# Side-chain changes in a minibinder against a C_GCAxxG_C_C family protein

Target, a C_GCAxxG_C_C family protein: MTRGEKAKEYFLQGYNCSQSVAMAFSDLIGMDEAQIARAVCGFGGGIGRMREVCGTISGATFVLSMLYGYNDPKDFANKKSIYCDVQSVANKFKEANGSIICRELLGLDKAAKTPPTPEKRTQQYYKKRPCADLCSDCAGFLEEYIAQKQNIAQQA

Starting binder, 84 residues: GKKDRKKYKKQRKRMKKYKKEFNGLSDEDLEFIDEISDEEFEEYMKKQQKNFRRMLKRRGYKGFPEEDVSFEEFDEYMEKILNQ

The predicted pose of the binder on its target:
Amino acid sequence: MTRGEKAKEYFLQGYNCSQSVAMAFSDLIGMDEAQIARAVCGFGGGIGRMREVCGTISGATFVLSMLYGYNDPKDFANKKSIYCDVQSVANKFKEANGSIICRELLGLDKAAKTPPTPEKRTQQYYKKRPCADLCSDCAGFLEEYIAQKQNIAQQA
Amino acid sequence: GKKDRKKYKKQRKRMKKYKKEFNGLSDEDLEFIDEISDEEFEEYMKKQQKNFRRMLKRRGYKGFPEEDVSFEEFDEYMEKILNQ
Repeated sequence: MTRGEKAKEYFLQGYNCSQSVAMAFSDLIGMDEAQIARAVCGFGGGIGRMREVCGTISGATFVLSMLYGYNDPKDFANKKSIYCDVQSVANKFKEANGSIICRELLGLDKAAKTPPTPEKRTQQYYKKRPCADLCSDCAGFLEEYIAQKQNIAQQA
Repeated sequence: GKKDRKKYKKQRKRMKKYKKEFNGLSDEDLEFIDEISDEEFEEYMKKQQKNFRRMLKRRGYKGFPEEDVSFEEFDEYMEKILNQ
């Protein structure tokens, strides 16, 4: 099962986009799925349903931070490196989907109201909303990037 | 004028219909469509042609225009797809 398929399955179980993408990599980042789900739950709906950054991108950013991130505020090389990692995945997603912003991906506008009430997960919700496919796209691009980065490191 | 207001009112109803049918948005999600100015709505409509084009291409539809078209042409294409 690919990471994209795994992320899509989590989304179809009711997890939000950030949880779905991040949980698909739980083995690689060494975190229990419940811990991941709690850590990233607020990024759903484009950060707390505000329709800003897509939850899939937030989830991918979490995974990249756990794998390649830094904790020393003076580590300027790794500050650049992690931003490059995120941009590589986010740019692939943007090329495929036209945006990394939830409201744009859903066809909303900045004028749309953003109440915190989550949508009901009906059969029609899953059929009509792009989010399950976006989870698959993002987790797939993330998997490809991790593999590429691993191959480069092995050849050095 | 009055004709323009009737035109935009009709277009807003049609756009909400398509957003519900193709993007799974609720009436609550779409209240902004009735609240923004006609100028803001025109901008929104132009953006939505690109959004629908990308979504329809992903879903395998091949008959949707590759360039921006009038709302009347857009409306005709979206109705044709709904009736398939």

The site centres on a target loop running from Gly107 to Lys113, with a second stretch around Lys128 and Arg129 and helical residues such as Asn97 and Asp137 alongside. The binder meets it with three helices and the loop after the first. All structures and effects are computational, coming from prediction and not from an assay. Each variant is built on, and compared with, the best design so far, called the working design.

## Glu31 to Tyr and Phe32 to Ala

Changing Glu31 to Tyr and Phe32 to Ala is likely a major setback. In the binder's second helix, Glu31 forms a salt bridge with target Lys113, and Phe32 rests against target Leu108, Asp109, Ala111 and Ala112. The variant gives up both the charge and the ring, and cannot be placed reliably on the target. Either loss could be responsible.

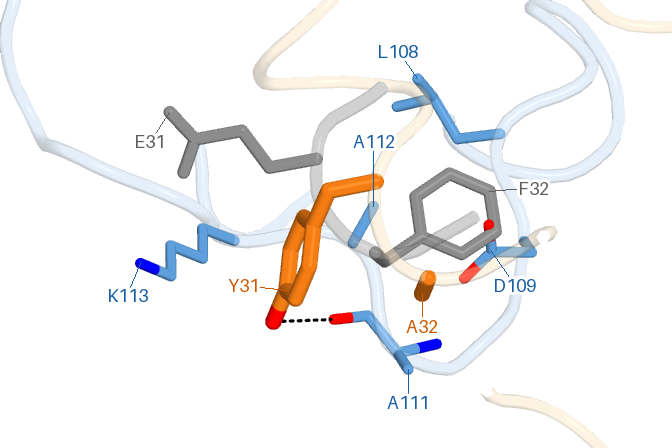
Phe32 to Ala and Glu31 to Tyr beside target Leu108, Asp109, Ala111, Ala112 and Lys113, with old side chains gray, new ones orange and target residues blue. Each close-up shows one of several predicted models, with close polar atoms joined by dashes; the text counts only contacts that most of the models share.

## Phe32 to Tyr

Phe32 to Tyr alone sharply lowers predicted affinity, and no dependable binding mode emerges. Tyrosine adds only a hydroxyl, which suggests that the largely nonpolar patch at target Leu108, Ala111 and Ala112 has no room or partner for it.

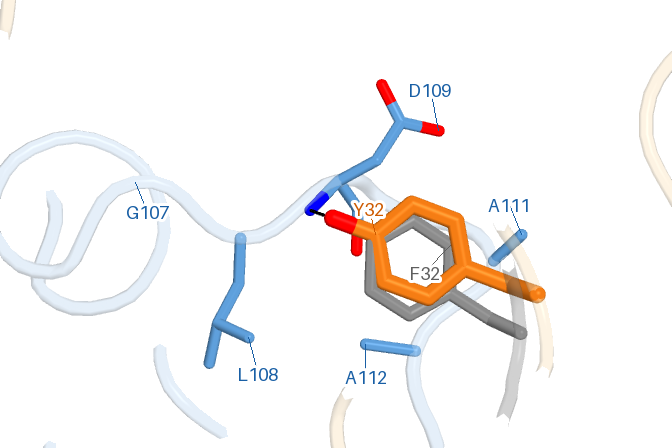
Phe32 to Tyr near target Leu108, Asp109, Ala111 and Ala112.

## Gly24 to Asp and Asn51 to Arg

The prediction for Gly24 to Asp with Asn51 to Arg is improved binding. Gly24, in the binder's loop, offers only a backbone hydrogen bond to target Arg129. Asp24 keeps it, lies against target Gln124 and Lys128, and hydrogen-bonds to the backbone of Tyr125. In the third helix, Asn51 bonds to the backbone of target Glu104, whereas Arg51 reaches that of Asn97 and touches Leu105.

Binder Glu21 and Arg54 also gain bonds to the target backbone, while binder Asp29 loses a salt bridge with target Arg49. This variant cannot divide the credit, and both changes enter the working design.

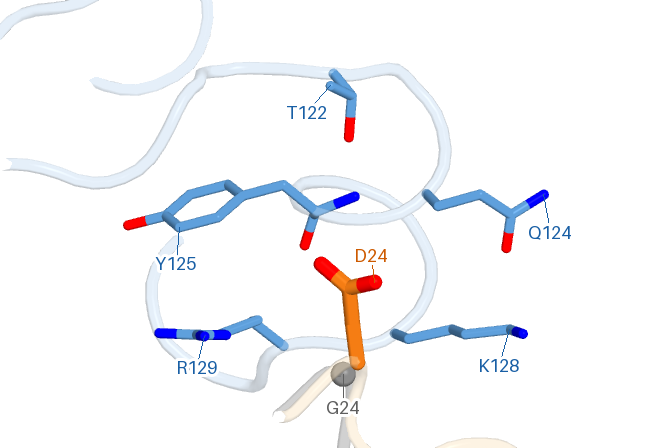
Gly24 to Asp with target Gln124, Tyr125, Lys128 and Arg129.

## Asp29 to Glu

Given Asp29 to Glu, the binder is expected to bind far worse. Asp29, in the second helix, pairs with target Arg129. Glutamate carries the same charge one methylene further out, yet the predicted complex becomes too uncertain to read, so no contact explains the result.

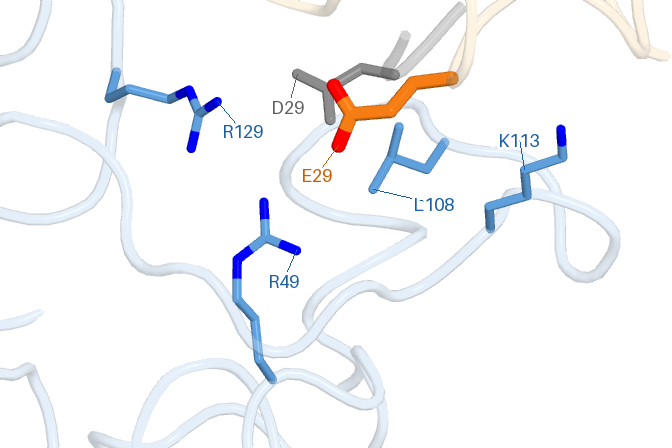
Asp29 to Glu with target Arg49, Leu108, Lys113 and Arg129.

## Phe22 to Gln

Phe22 to Gln is predicted to reduce binding. Both side chains, in the first helix, only graze target Lys128. Contacts shift elsewhere, with binder Asp24 coming away from Lys128 and binder Lys19 from target Gly107. The ring may support the binder's own shape, an indirect role that a polar amide would fill poorly.

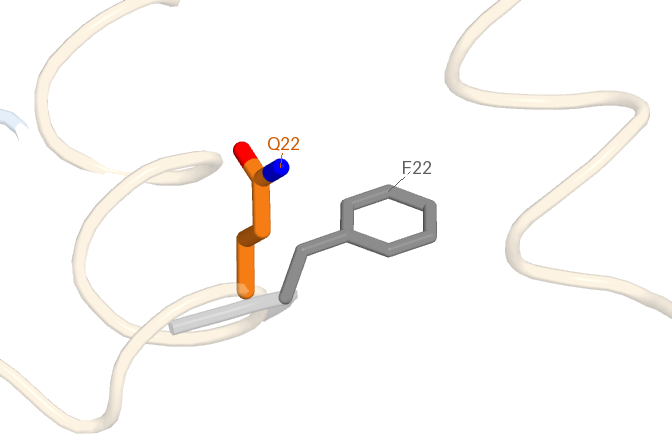
Phe22 to Gln, with no target residue close enough to be drawn.

## Lys19 to Leu

The Lys19 to Leu substitution greatly enhances predicted affinity. Lys19, in the first helix, lies against target Gly107, which Leu19 scarcely reaches. Binder Arg51 meanwhile moves from target Asn97 and Leu105 to Leu106 and Gly107.

Direct contacts do not account for so large a gain. Leucine favors helices and removes a positive charge from a lysine-rich segment, which may steady the binder or let Arg51 settle. Leu19 joins the working design.

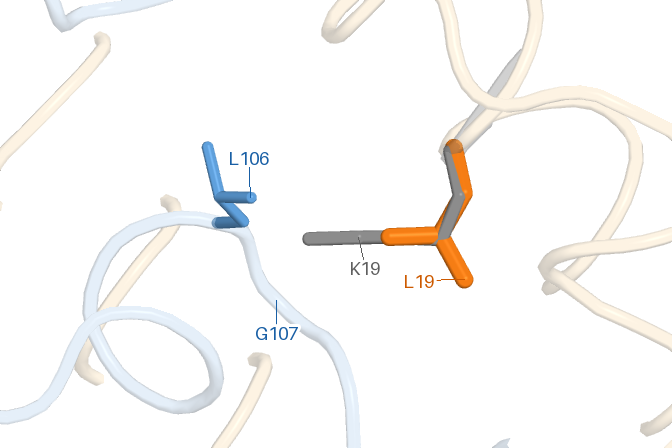
Lys19 to Leu near target Leu106 and Gly107.

## Arg51 to His

Binder Arg51 to His is likely a setback. Histidine touches the same target residues, Leu106 and Gly107, but neighboring binder Arg54 loses its bond to the backbone of target Ala96, while binder Asn23 gains backbone contacts. Arginine's length or charge may matter in a way these contacts do not show.

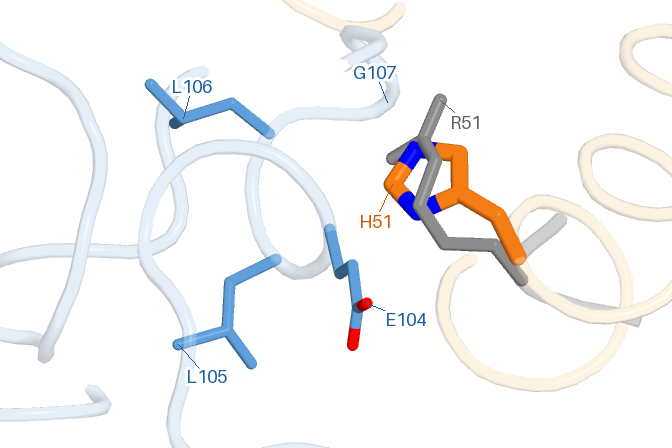
Binder Arg51 to His beside target Glu104, Leu105, Leu106 and Gly107.

## Asp29 to Ser and Phe32 to Val

Together, Asp29 to Ser and Phe32 to Val lower predicted affinity. Serine cannot keep the salt bridge with target Arg129. Valine still meets target Ala111 and Ala112 but falls short of Leu108 and Asp109, although binder Ile36 now touches Asp109. The lost charge and the smaller nonpolar surface are both plausible causes.

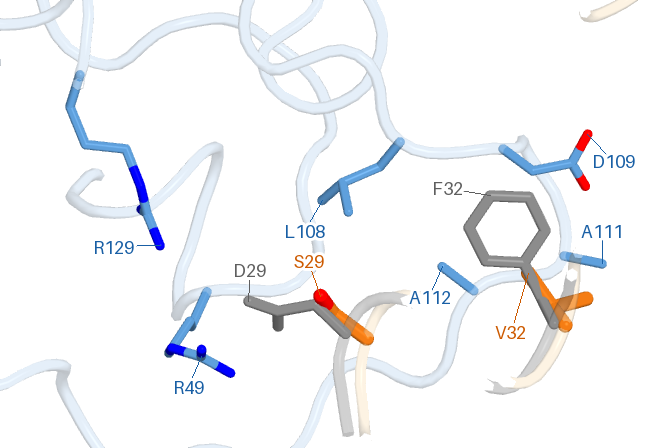
Phe32 to Val and Asp29 to Ser with target Leu108, Asp109, Ala111, Ala112 and Arg129.

## Asp24 to Thr

For Asp24 to Thr, the computed result is severely impaired binding. Asp24 fits against target Gln124, Tyr125 and Lys128, whereas the threonine variant has no well-defined position on the target. A branched, uncharged side chain may suit neither the shape of the binder's loop nor this positively charged stretch.

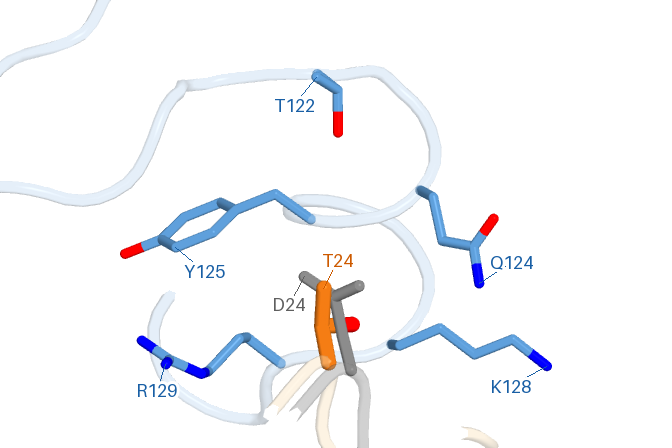
Asp24 to Thr with target Gln124, Tyr125, Lys128 and Arg129.

## Glu31 to Gln and Arg54 to Ser

With Glu31 to Gln and Arg54 to Ser, the binder is expected to bind much worse. The neutral Gln31 gives up the salt bridge and only brushes target Lys113. Arg54, in the third helix, bonds to the backbone of target Ala96 and lies along Asn97, while the short Ser54 hardly reaches Ala96. The two losses cannot be separated here.

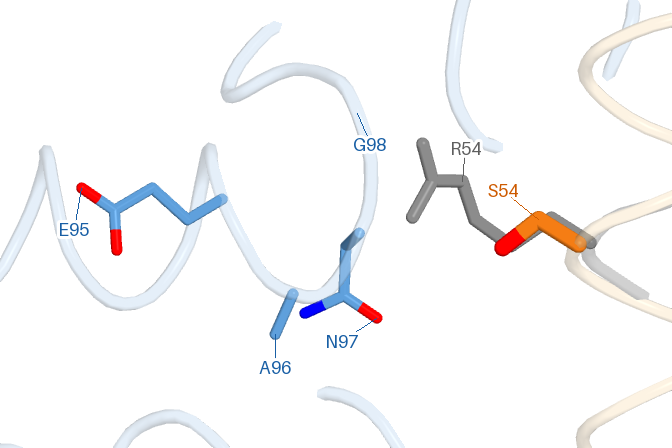
Arg54 to Ser with target Glu95, Ala96, Asn97 and Gly98.

## Lys20 to Trp and Phe32 to Tyr

Lys20 to Trp with Phe32 to Tyr is predicted to reduce binding steeply, leaving no trustworthy model of the complex. Lys20, in the first helix, has only marginal contact with target Lys128. Tyr32 has already had this effect on its own, so the variant says little about tryptophan.

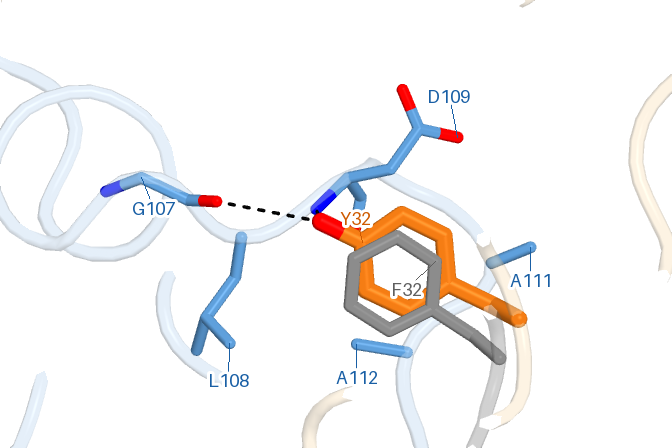
Phe32 to Tyr near target Gly107, Leu108, Asp109, Ala111 and Ala112.

## Asp24 to Gly and Arg51 to Asn

Reverting binder Asp24 to Gly and Arg51 to Asn strongly reduces modelled affinity. Gly24 retains only the backbone bond to target Arg129, and Asn51 makes faint contact with target Glu104 and Gly107. Binder Glu21 and Arg54 lose their bonds to the target backbone. Leu19 evidently cannot make up for losing this pair.

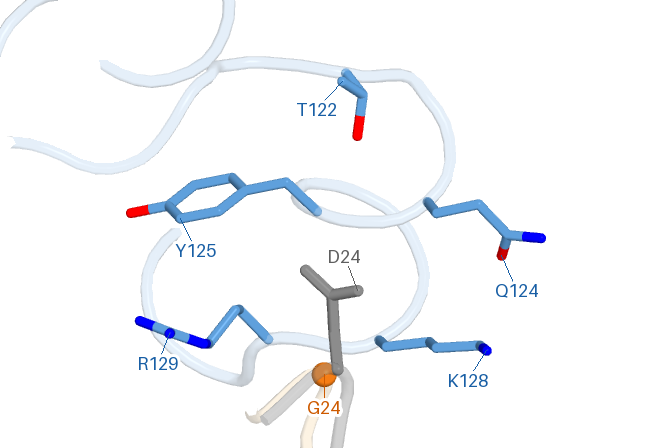
Asp24 to Gly with target Gln124, Tyr125, Lys128 and Arg129.

## Arg54 to Met

Arg54 to Met is likely a wash, and the working design keeps arginine. Methionine drops the hydrogen bond to target Ala96 but lies along Asn97 and Gly98. A long side chain seems sufficient here, with or without charge. The earlier large loss with Gln31 and Ser54 may therefore reflect serine's shortness, the missing Lys113 salt bridge, or both.

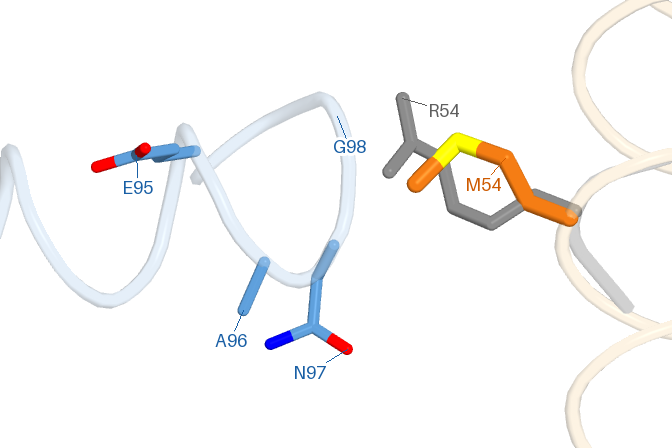
Arg54 to Met with target Glu95, Ala96, Asn97 and Gly98.

## Asp24 to Gly

On its own, Asp24 to Gly lowers predicted affinity. The contacts with target Gln124, Tyr125 and Lys128 disappear, as does the backbone bond from binder Glu21 to Lys128. This isolates a contribution from Asp24. The loss is smaller than with the double reversion, which implies that binder Arg51 contributes too.

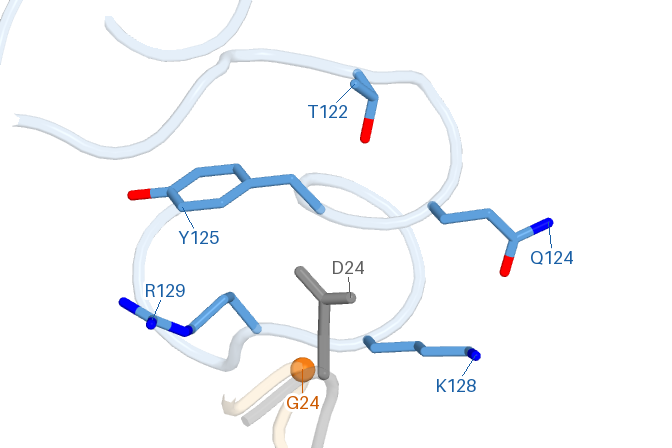
Asp24 to Gly near target Thr122, Gln124, Tyr125, Lys128 and Arg129.

## Arg51 to Tyr

The prediction for binder Arg51 to Tyr is impaired binding. Tyrosine keeps the contacts with target Leu106 and Gly107 and adds hydrogen bonds to the backbone of Leu105 and Leu106. Along the same helix, however, binder Gln48 leaves target Gly107 and binder Arg58 loses its salt bridge with target Asp133. The ring may gain local contacts at the expense of how the whole helix sits.

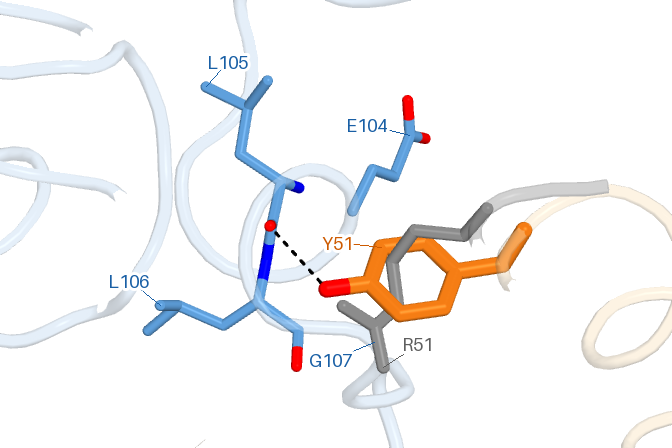
Binder Arg51 to Tyr beside target Glu104, Leu105, Leu106 and Gly107.

## Asp29 to Glu, with Leu19 present

If the current working design is given Asp29 to Glu, it is predicted to bind better. Glu29 keeps the salt bridge with target Arg129 and adds one with the target's own Arg51, apparently outweighing a close approach to the like-charged target Glu119.

The same change gives a large predicted loss in the earlier design, which differs only in having Lys19. The value of the longer side chain thus seems to depend on the rest of the binder. Glu29 is carried forward.

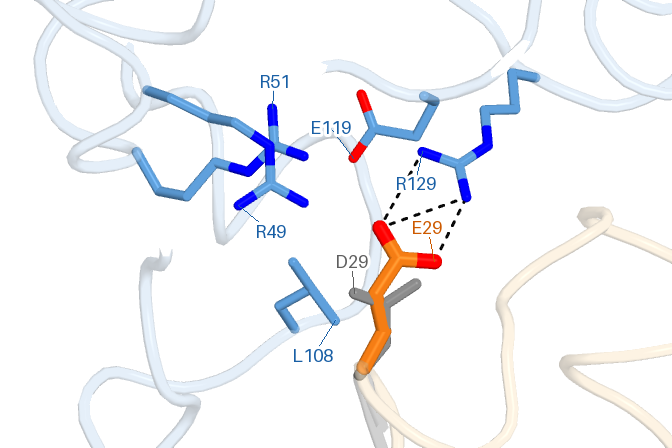
Asp29 to Glu with target Arg49, Arg51, Glu119 and Arg129.

## The final design and what the target favors

The best design overall carries Leu19, Asp24, Glu29 and Arg51. It is predicted to bind far better than the starting binder, with a confidently modelled interface.

Final binder: GKKDRKKYKKQRKRMKKYLKEFNDLSDEELEFIDEISDEEFEEYMKKQQKRFRRMLKRRGYKGFPEEDVSFEEFDEYMEKILNQ

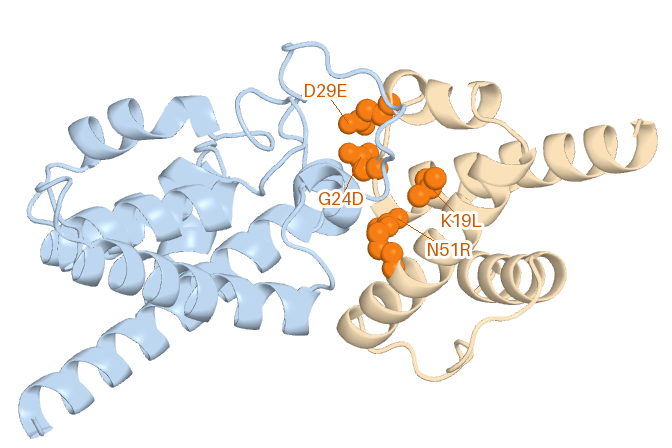
The whole final complex, with the target pale blue, the binder pale orange and side chains that differ from the start as orange spheres.

The predictions favor acidic side chains facing the target's basic stretches. Binder Asp24 fits beside target Lys128 and Arg129, and Glu29 reaches target Arg51 and Arg129, though it helps only with Leu19 present. Glu31 pairs with target Lys113 but is never changed alone. Against target Leu108, Ala111 and Ala112, the preferred residue is Phe32, a full nonpolar ring without a hydroxyl.

On the binder's third helix, the predictions favor arginine at 51 and a long side chain, arginine or methionine, at 54. Binder Tyr44, Gln48, Arg58 and Arg59 also contact the target, with Arg58 pairing with Asp133 and Asp137, but their alternatives are untested. In the first helix, Leu19 and Phe22 are favored despite little direct contact.

The changes to avoid are glutamine at 22, glycine or threonine at 24, tyrosine at 32, and histidine, tyrosine or asparagine at 51. Smaller residues at 32 and uncharged ones at 29 or 31 also fare poorly in the predictions, though only in combination with other changes.